# Minibinder mutations against DinB

The target is the damage-inducible protein DinB from Bacilli.

Target sequence: MYRKVEDFIEEWNASSAGTLNVIKAITDDKLDQAIVEGHNSLGWLAWHLVGAAGLFGGFTGMKIEVPAHTEPVPTNVEDIVKAYEKVMDSFQTETAKLTDESLTEKVPAFGTEIVRGKLLRTLIDHQTHHRGQMTVLLRQAGLAVPGVMGPTKEMA

Starting binder: SEEEKKRIIKELEDKLSEIKDYFDENPDDSEEARYDKLDKLIEASEVYKDLGNLSFDEVNKALKKALQ

Co-folded model of the target and the binder:
């Protein structure tokens, strides 16, 4: 869990920049790429990460600009990129609502009470988990995989 | 429409009941299963938020009731 707001801000900025780079590596014709038929596609995963950030933000007391859940997955990557950039912009301003002491407080979330700093850690872990799935799908689609947590073979 | 919203909410409540049964019967989770469970809760929360026009506190109460 996070106990210092500055630690969360640093990790979110690095994580979200990496996720944005992965989203930008998608091409419109590959948005439907999935491991097999019936599994989550690149487009679905990218759009899901946009919405999830808004939900975690909301449970932790931040107002994150996200599209309505009823909006379909965009058919062009640029619309997903713009939506994720709005998420990143919202976090830039809304983290001012957080204090180190508030990170140790329990808040109502997911049908129970969860420590705010744990929800913020879960946001990062959830983003990282699905981004990892997306990097596999990028390789399957024949697309370049950007460096996120270290060099990739494409960077070597 | 109000009738369609009620139908969607009922379908979601039925799904949450099935998810609750799965959670109760399977306490030992793989990482993939844990994130699948989390994604189900995320989707349910988004539906309640958008269709129910609920605050985040109200979404949490609805989830708590549905998962009992």
């Amino acid at each position: 869990m996070y106990r210092k707001v500055e630690d969360f801000i640093e990790e979110w900025n690095a994580s979200s920049a990496g996720t944005l780079n992965v989203i930008k590596a998608i091409t419109d014709d590959k948005l439907d790429q999935a491991i097999v038929e019936g599994h989550n596609s690149l487009g679905w995963l990218a759009w899901h990460l946009v919405g999830a950030a808004g939900l975690f933000g909301g449970f932790t007391g931040m107002k994150i600009e996200v599209p309505a859940h009823t909006e379909p997955v965009p058919t062009n990557v640029e619309d997903i990129v713009k939506a994720y950039e709005k998420v990143m912009d919202s976090f830039q301003t809304e983290t001012a609502k957080l204090t180190d002491e508030s990170l140790t407080e329990k808040v109502p979330a997911f049908g129970t009470e969860i420590v705010r700093g744990k929800l913020l850690r879960t946001l990062i872990d959830h983003q990282t988990h699905h981004r990892g799935q997306m990097t596999v799908l990028l390789r399957q689609a024949g697309l370049a995989v950007p460096g996120v947590m270290g060099p990739t073979k494409e960077m070597a | 429409s109000e009738e369609e919203k009620k139908r969607i909410i009922k379908e979601l409540e039925d799904k949450l009941s099935e998810i609750k049964d799965y959670f109760d019967e399977n306490p030992d989770d793989s990482e993939e299963a844990r994130y699948d469970k989390l994604d189900k809760l995320i989707e349910a929360s988004e539906v309640y938020k958008d269709l129910g026009n609920l605050s985040f506190d109200e979404v949490n109460k609805a989830l708590k009731k549905a998962l009992q």

Every structure and binding outcome here comes from computation, and nothing has been measured.

## 1. Lys64Glu

Binder Lys64, in helix 3, rests against target Gly111, and this mutation reverses its charge. On this prediction, Lys64Glu would leave binding about the same. Glutamate still touches Gly111, which suggests that the contact needs no positive charge. The starting design remains the current lead.

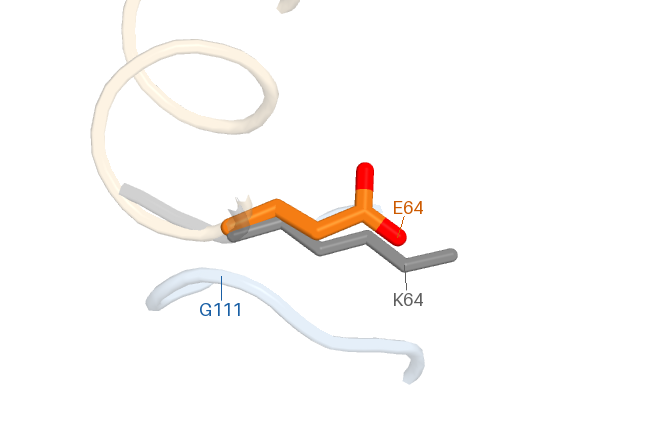
Lys64Glu beside target Gly111, with the old side chain gray, the new one orange and target residues blue. Each close-up shows one of several predicted models, with close polar atoms joined by dashes; some don't hold up in repeat predictions, and the text doesn't count them.

## 2. Asp39Leu

Binder Asp39, in helix 2, hydrogen-bonds to target His48, His126 and His130. Following Asp39Leu, predicted binding is sharply reduced. The mutant has no reliable bound arrangement, probably because leucine, though similar in size, offers the histidines no hydrogen-bonding atoms.

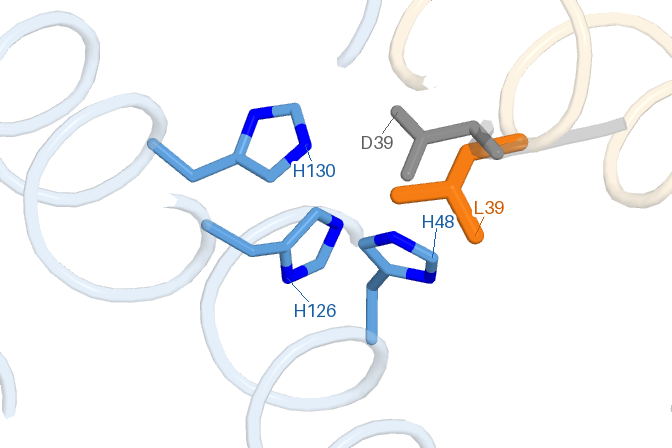
Asp39Leu overlaid on the earlier design's pose, with target His48, His126 and His130.

## 3. Glu31Phe

Binder Glu31, in helix 2, only grazes target His129. Against the current lead, Glu31Phe loses heavily on predicted affinity. No convincing complex emerges, and so faint an original contact does not explain why.

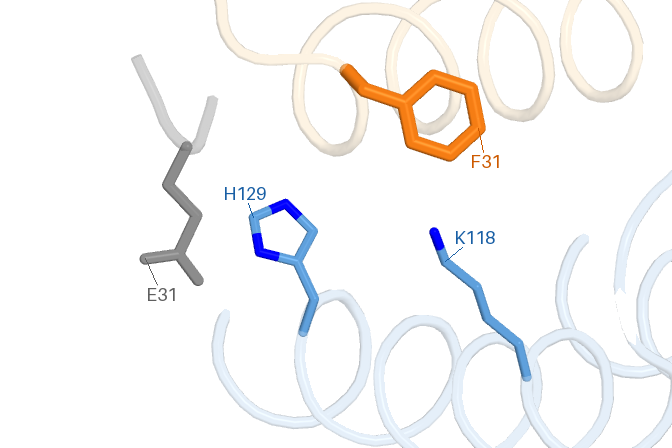
Glu31Phe overlaid on the earlier design's pose, with target Lys118 and His129.

## 4. Leu38Trp

Binder Leu38, in helix 2, nestles against target Phe56, Phe110 and His126. For Leu38Trp, computed affinity falls steeply. Tryptophan touches target Phe110 and Thr122, but the binder shifts. Its Tyr35 and Glu46 lose their hydrogen bonds, and its Ser45 leaves target Phe59. The indole seems too large to fit without displacing the helix.

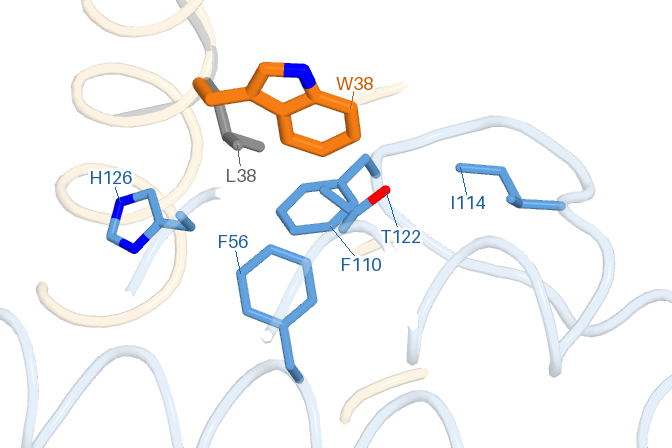
Leu38Trp among target Phe56, Phe110, Thr122 and His126.

## 5. Asn60Asp

Binder Asn60, in helix 3, hydrogen-bonds to the target backbone from Ala109 through Thr112. As modelled, Asn60Asp would make binding much weaker. The binder can no longer be placed with confidence. Aspartate keeps the shape but trades the amide's hydrogen-bond donor for a negative charge, likely a poor match for backbone carbonyls.

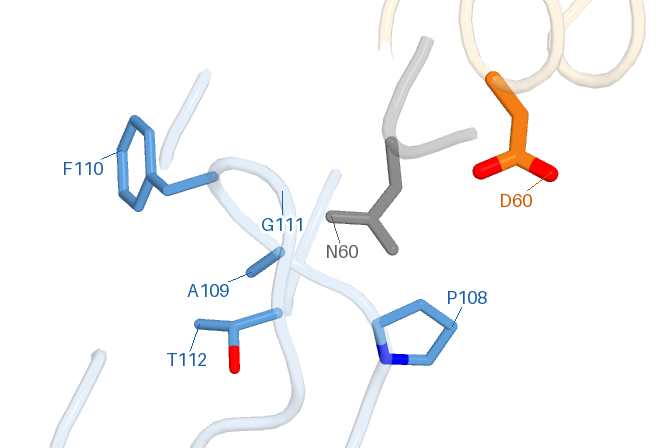
Asn60Asp overlaid on the earlier design's pose, with target Pro108 through Thr112.

## 6. Leu38Phe

This mutation puts a single aromatic ring where binder Leu38 meets target Phe56, Phe110 and His126. With Leu38Phe, expected binding is greatly reduced, and the bound position is uncertain. Taken with tryptophan, this suggests that the site has little room for a rigid ring, despite its aromatic lining.

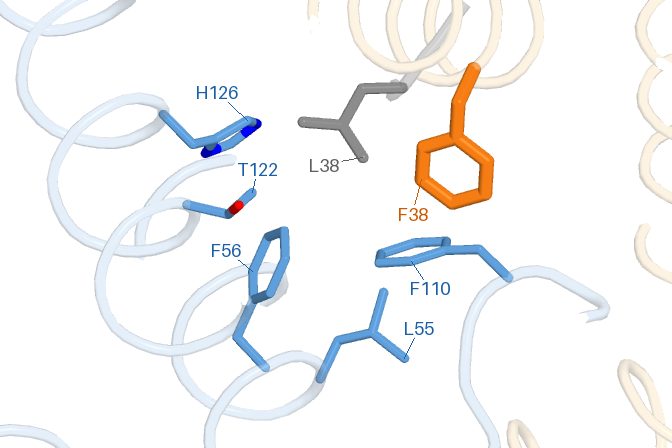
Leu38Phe among target Leu55, Phe56, Phe110 and His126.

## 7. Ile42Arg

Binder Ile42, in helix 2, is surrounded by target His48, Ala52, Leu55, Phe56, Phe110 and His126. Ile42Arg loses to the current lead by a wide margin on predicted affinity. It gives no dependable complex, presumably because a long, charged side chain is costly to bury in this largely nonpolar pocket.

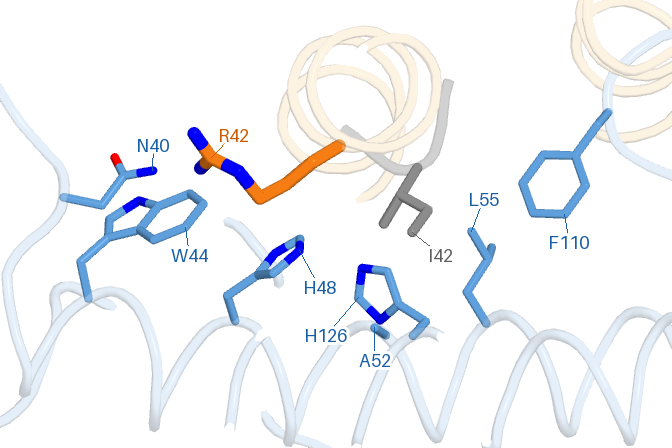
Ile42Arg overlaid on the earlier design's pose, with target His48, Ala52, Leu55, Phe110 and His126.

## 8. Phe56Asn

The binder's own Phe56, in helix 3, lies across target Leu55, Gly58 and Phe59. For Phe56Asn, modelled affinity drops sharply, with no well-defined binding mode. A glycine leaves a shallow spot on a helix that a flat ring can cover, and a small polar amide probably cannot do that job.

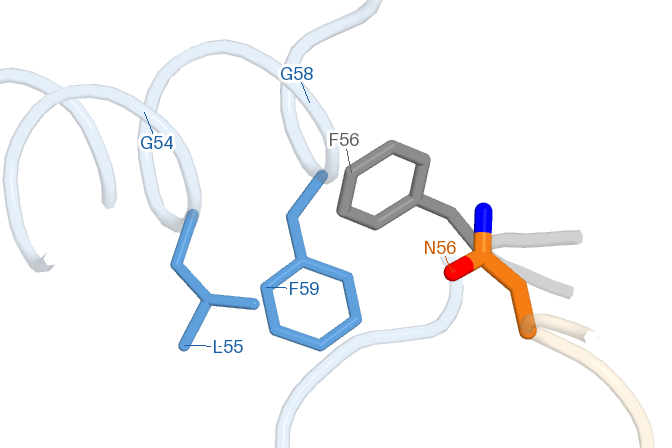
Phe56Asn overlaid on the earlier design's pose, with target Gly54, Leu55, Gly58 and Phe59.

## 9. Ile42Val

This mutation trims one carbon from binder Ile42 in its pocket of nonpolar residues and histidines. On this prediction, Ile42Val would make little difference to binding. Valine keeps target Ala52, Leu55 and Phe110 but no longer reaches His48, Phe56 or His126. Branched, nonpolar character appears to matter more than filling the whole pocket. The current lead keeps isoleucine.

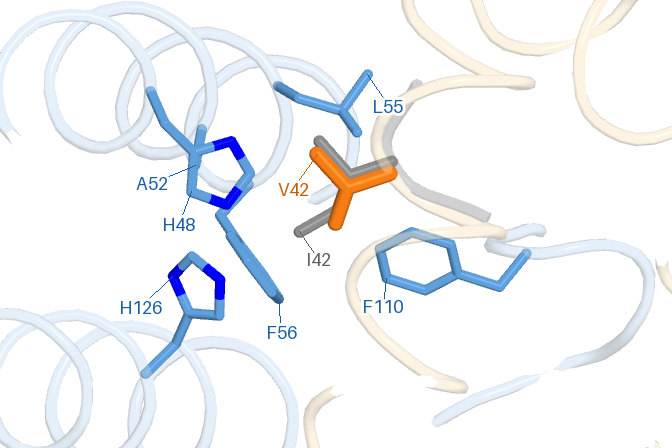
Ile42Val among target His48, Ala52, Leu55, Phe56, Phe110 and His126.

## 10. Asp39Ser

Here a small hydroxyl replaces the binder carboxylate that engages target His48, His126 and His130. Following Asp39Ser, computed binding is greatly reduced, and no trustworthy pose results. Since leucine fares similarly, the histidines probably need the charge and reach of aspartate, beyond polarity alone.

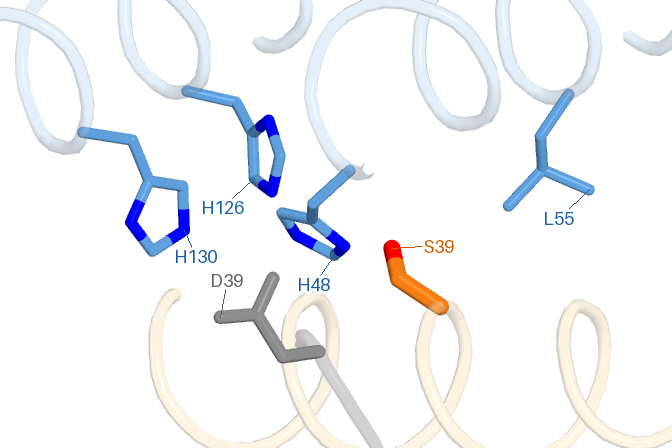
Asp39Ser with target His48, His126 and His130.

## 11. Val59Ala

Binder Val59, in helix 3, just brushes target Phe59. Against the current lead, Val59Ala loses on predicted affinity. Alanine makes no consistent target contact. Although some contacts appear elsewhere, binder Leu38 loses target Phe56, binder Ser45 loses target Phe59, and binder Glu46 loses its bond to target His69. Valine may help seat the neighboring interface residues.

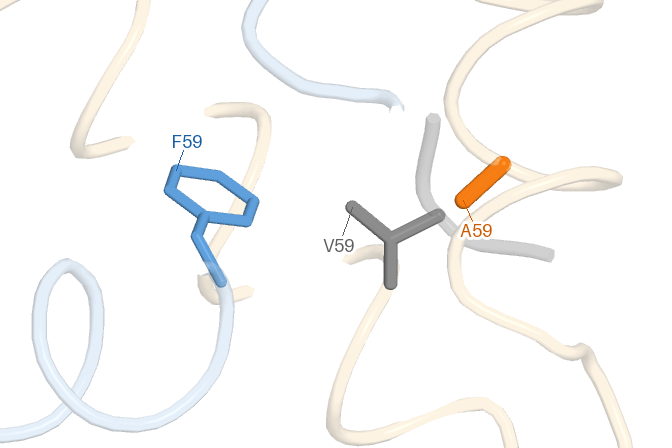
Val59Ala beside target Phe59.

## 12. Tyr35Ala

Binder Tyr35, in helix 2, leans on target Asp125, His126 and His129 and hydrogen-bonds to the Asp125 backbone. For Tyr35Ala, expected affinity falls far below that of the current lead. The binder's placement becomes unreliable, likely because a methyl group cannot replace the ring's broad contact with the histidines.

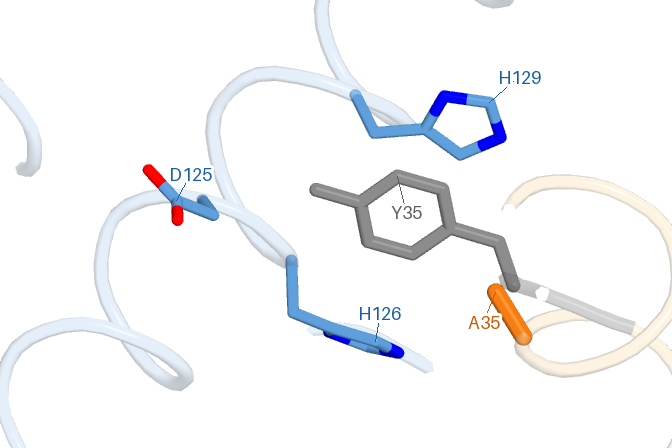
Tyr35Ala with target Asp125, His126 and His129.

## 13. Ser45Tyr

Binder Ser45, in helix 2, touches target Leu55 and Phe59. As computed, Ser45Tyr would make binding weaker. Tyrosine keeps both partners, reaches target Phe110 and hydrogen-bonds to the backbone of Phe110 and Gly111, while binder Asp50 loses target Ala68. The contacts are mostly gains and do not readily explain the result.

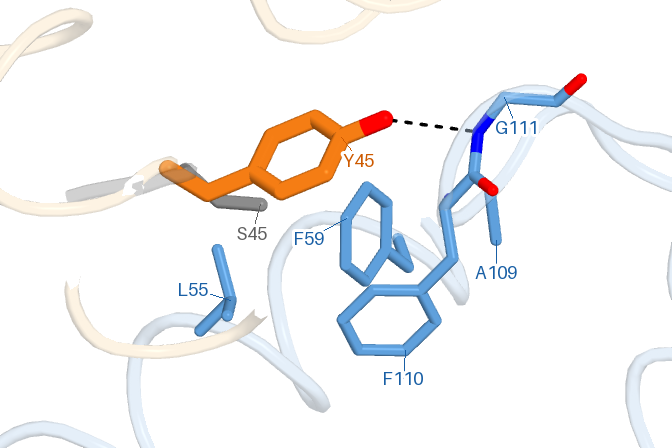
Ser45Tyr with target Leu55, Phe59, Phe110 and Gly111.

## 14. Leu63Arg

Binder Leu63, in helix 3, sits against target Phe110. After Leu63Arg, predicted binding is reduced. Arginine still touches that ring, but binder Asn60 loses its bonds to the target backbone at Ala109 and Thr112, and binder Ser45 leaves target Phe59. The longer, charged side chain may disturb the fit along this loop.

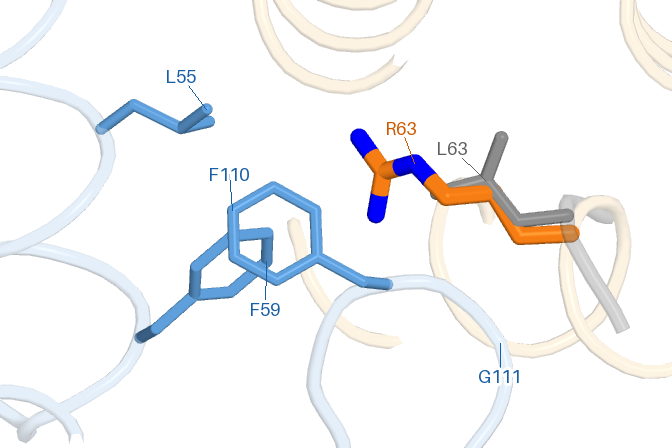
Leu63Arg with target Leu55, Phe59, Phe110 and Gly111.

## 15. Phe56Tyr

This mutation adds a hydroxyl to binder Phe56, the ring covering target Leu55, Gly58 and Phe59. Against the current lead, Phe56Tyr wins on predicted affinity. Tyrosine touches the same residues, so the contacts give no clear reason. Plausibly it preserves the packing that asparagine could not supply while bringing a polar tip near the target backbone. This mutant becomes the current lead.

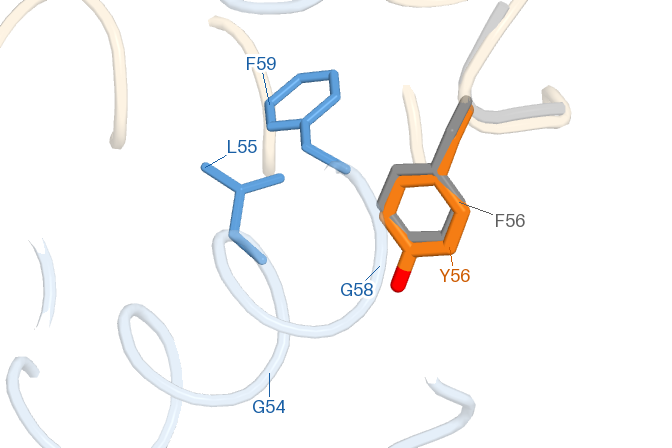
Phe56Tyr with target Gly54, Leu55, Gly58 and Phe59.

## 16. Val47Tyr

Binder Val47, in helix 2, makes only glancing contact with target His69. For Val47Tyr, modelled affinity falls relative to the current lead. Tyrosine lies against target His69 and Thr70, and binder Glu46 picks up target Leu55, but binder Tyr35 loses its bond to the target's Asp125 backbone. Bulk at this edge may subtly alter how the helix sits.

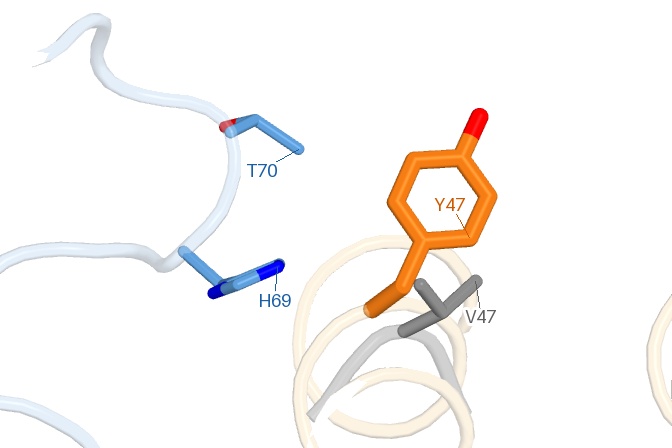
Val47Tyr beside target His69 and Thr70.

## 17. Leu38Ser

This mutation makes binder Leu38, which contacts target Phe56, Phe110 and His126, small and polar. On this prediction, Leu38Ser would make binding far weaker. No clear docking position emerges, probably because the nonpolar packing is gone. Together with the aromatic mutants, this points to a need for both leucine's shape and its hydrophobicity.

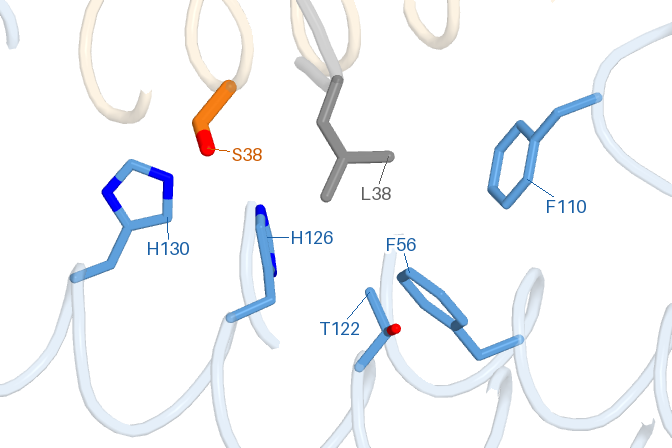
Leu38Ser overlaid on the earlier design's pose, with target Phe56, Phe110 and His126.

## 18. Glu46Leu

Binder Glu46, in helix 2, touches target His69 and hydrogen-bonds to it. Following Glu46Leu, predicted binding is greatly enhanced. Leucine gives up the hydrogen bond but stays against His69 and also covers target Gly51 and Leu55. Nearby, binder Glu43 now contacts target Trp44 and His48, hydrogen-bonding to the latter. Binder Tyr35 loses target Asp125, and binder Leu38 loses target Phe56.

The likely explanation is that this nonpolar patch suits leucine better than a carboxylate, which is costly to strip of water. That packing and the new Glu43 interactions seem to outweigh the losses. The mutation is kept.

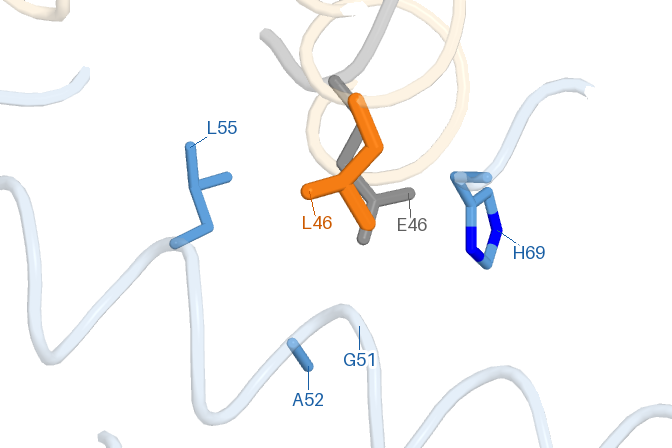
Glu46Leu with target Gly51, Ala52, Leu55 and His69.

## What the predictions favor

The best design overall is Glu46Leu+Phe56Tyr, with a confidently modelled interface and far better predicted binding than the start.

Final binder: SEEEKKRIIKELEDKLSEIKDYFDENPDDSEEARYDKLDKLIEASLVYKDLGNLSYDEVNKALKKALQ

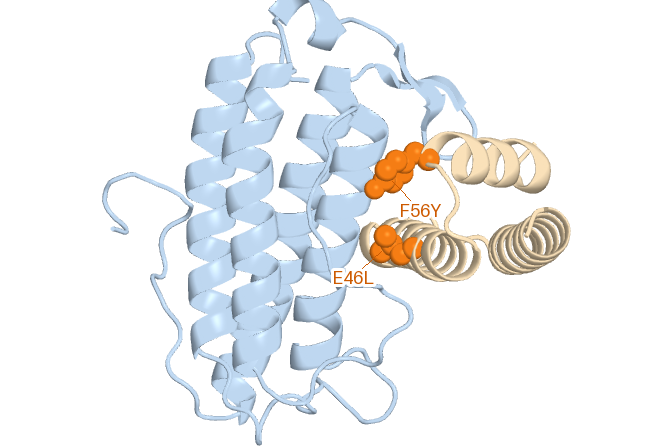
The final complex, with the target pale blue, the binder pale orange and the binder's Leu46 and Tyr56 side chains as orange spheres.

The predictions favor two polar anchors on the binder: Asp39, offering a carboxylate to the target's His48, His126 and His130, and Asn60, offering a neutral amide to the target backbone around Phe110.

Around them, the target appears to want nonpolar side chains of the right size. On binder helix 2, that means leucine at 38, isoleucine or valine at 42 and leucine at 46, with the Tyr35 ring against target His126 and His129. On helix 3, it means an aromatic ring at 56, preferably tyrosine, supported by Val59 and Leu63. Binder position 64 tolerates either charge.

The predictions argue against altering either anchor, putting arginine at 42 or 63, shrinking 35, 38, 56 or 59, and adding aromatic bulk at 31, 38, 45 or 47. They favor matching each side chain to its patch of the target over simply adding contacts or keeping every hydrogen bond.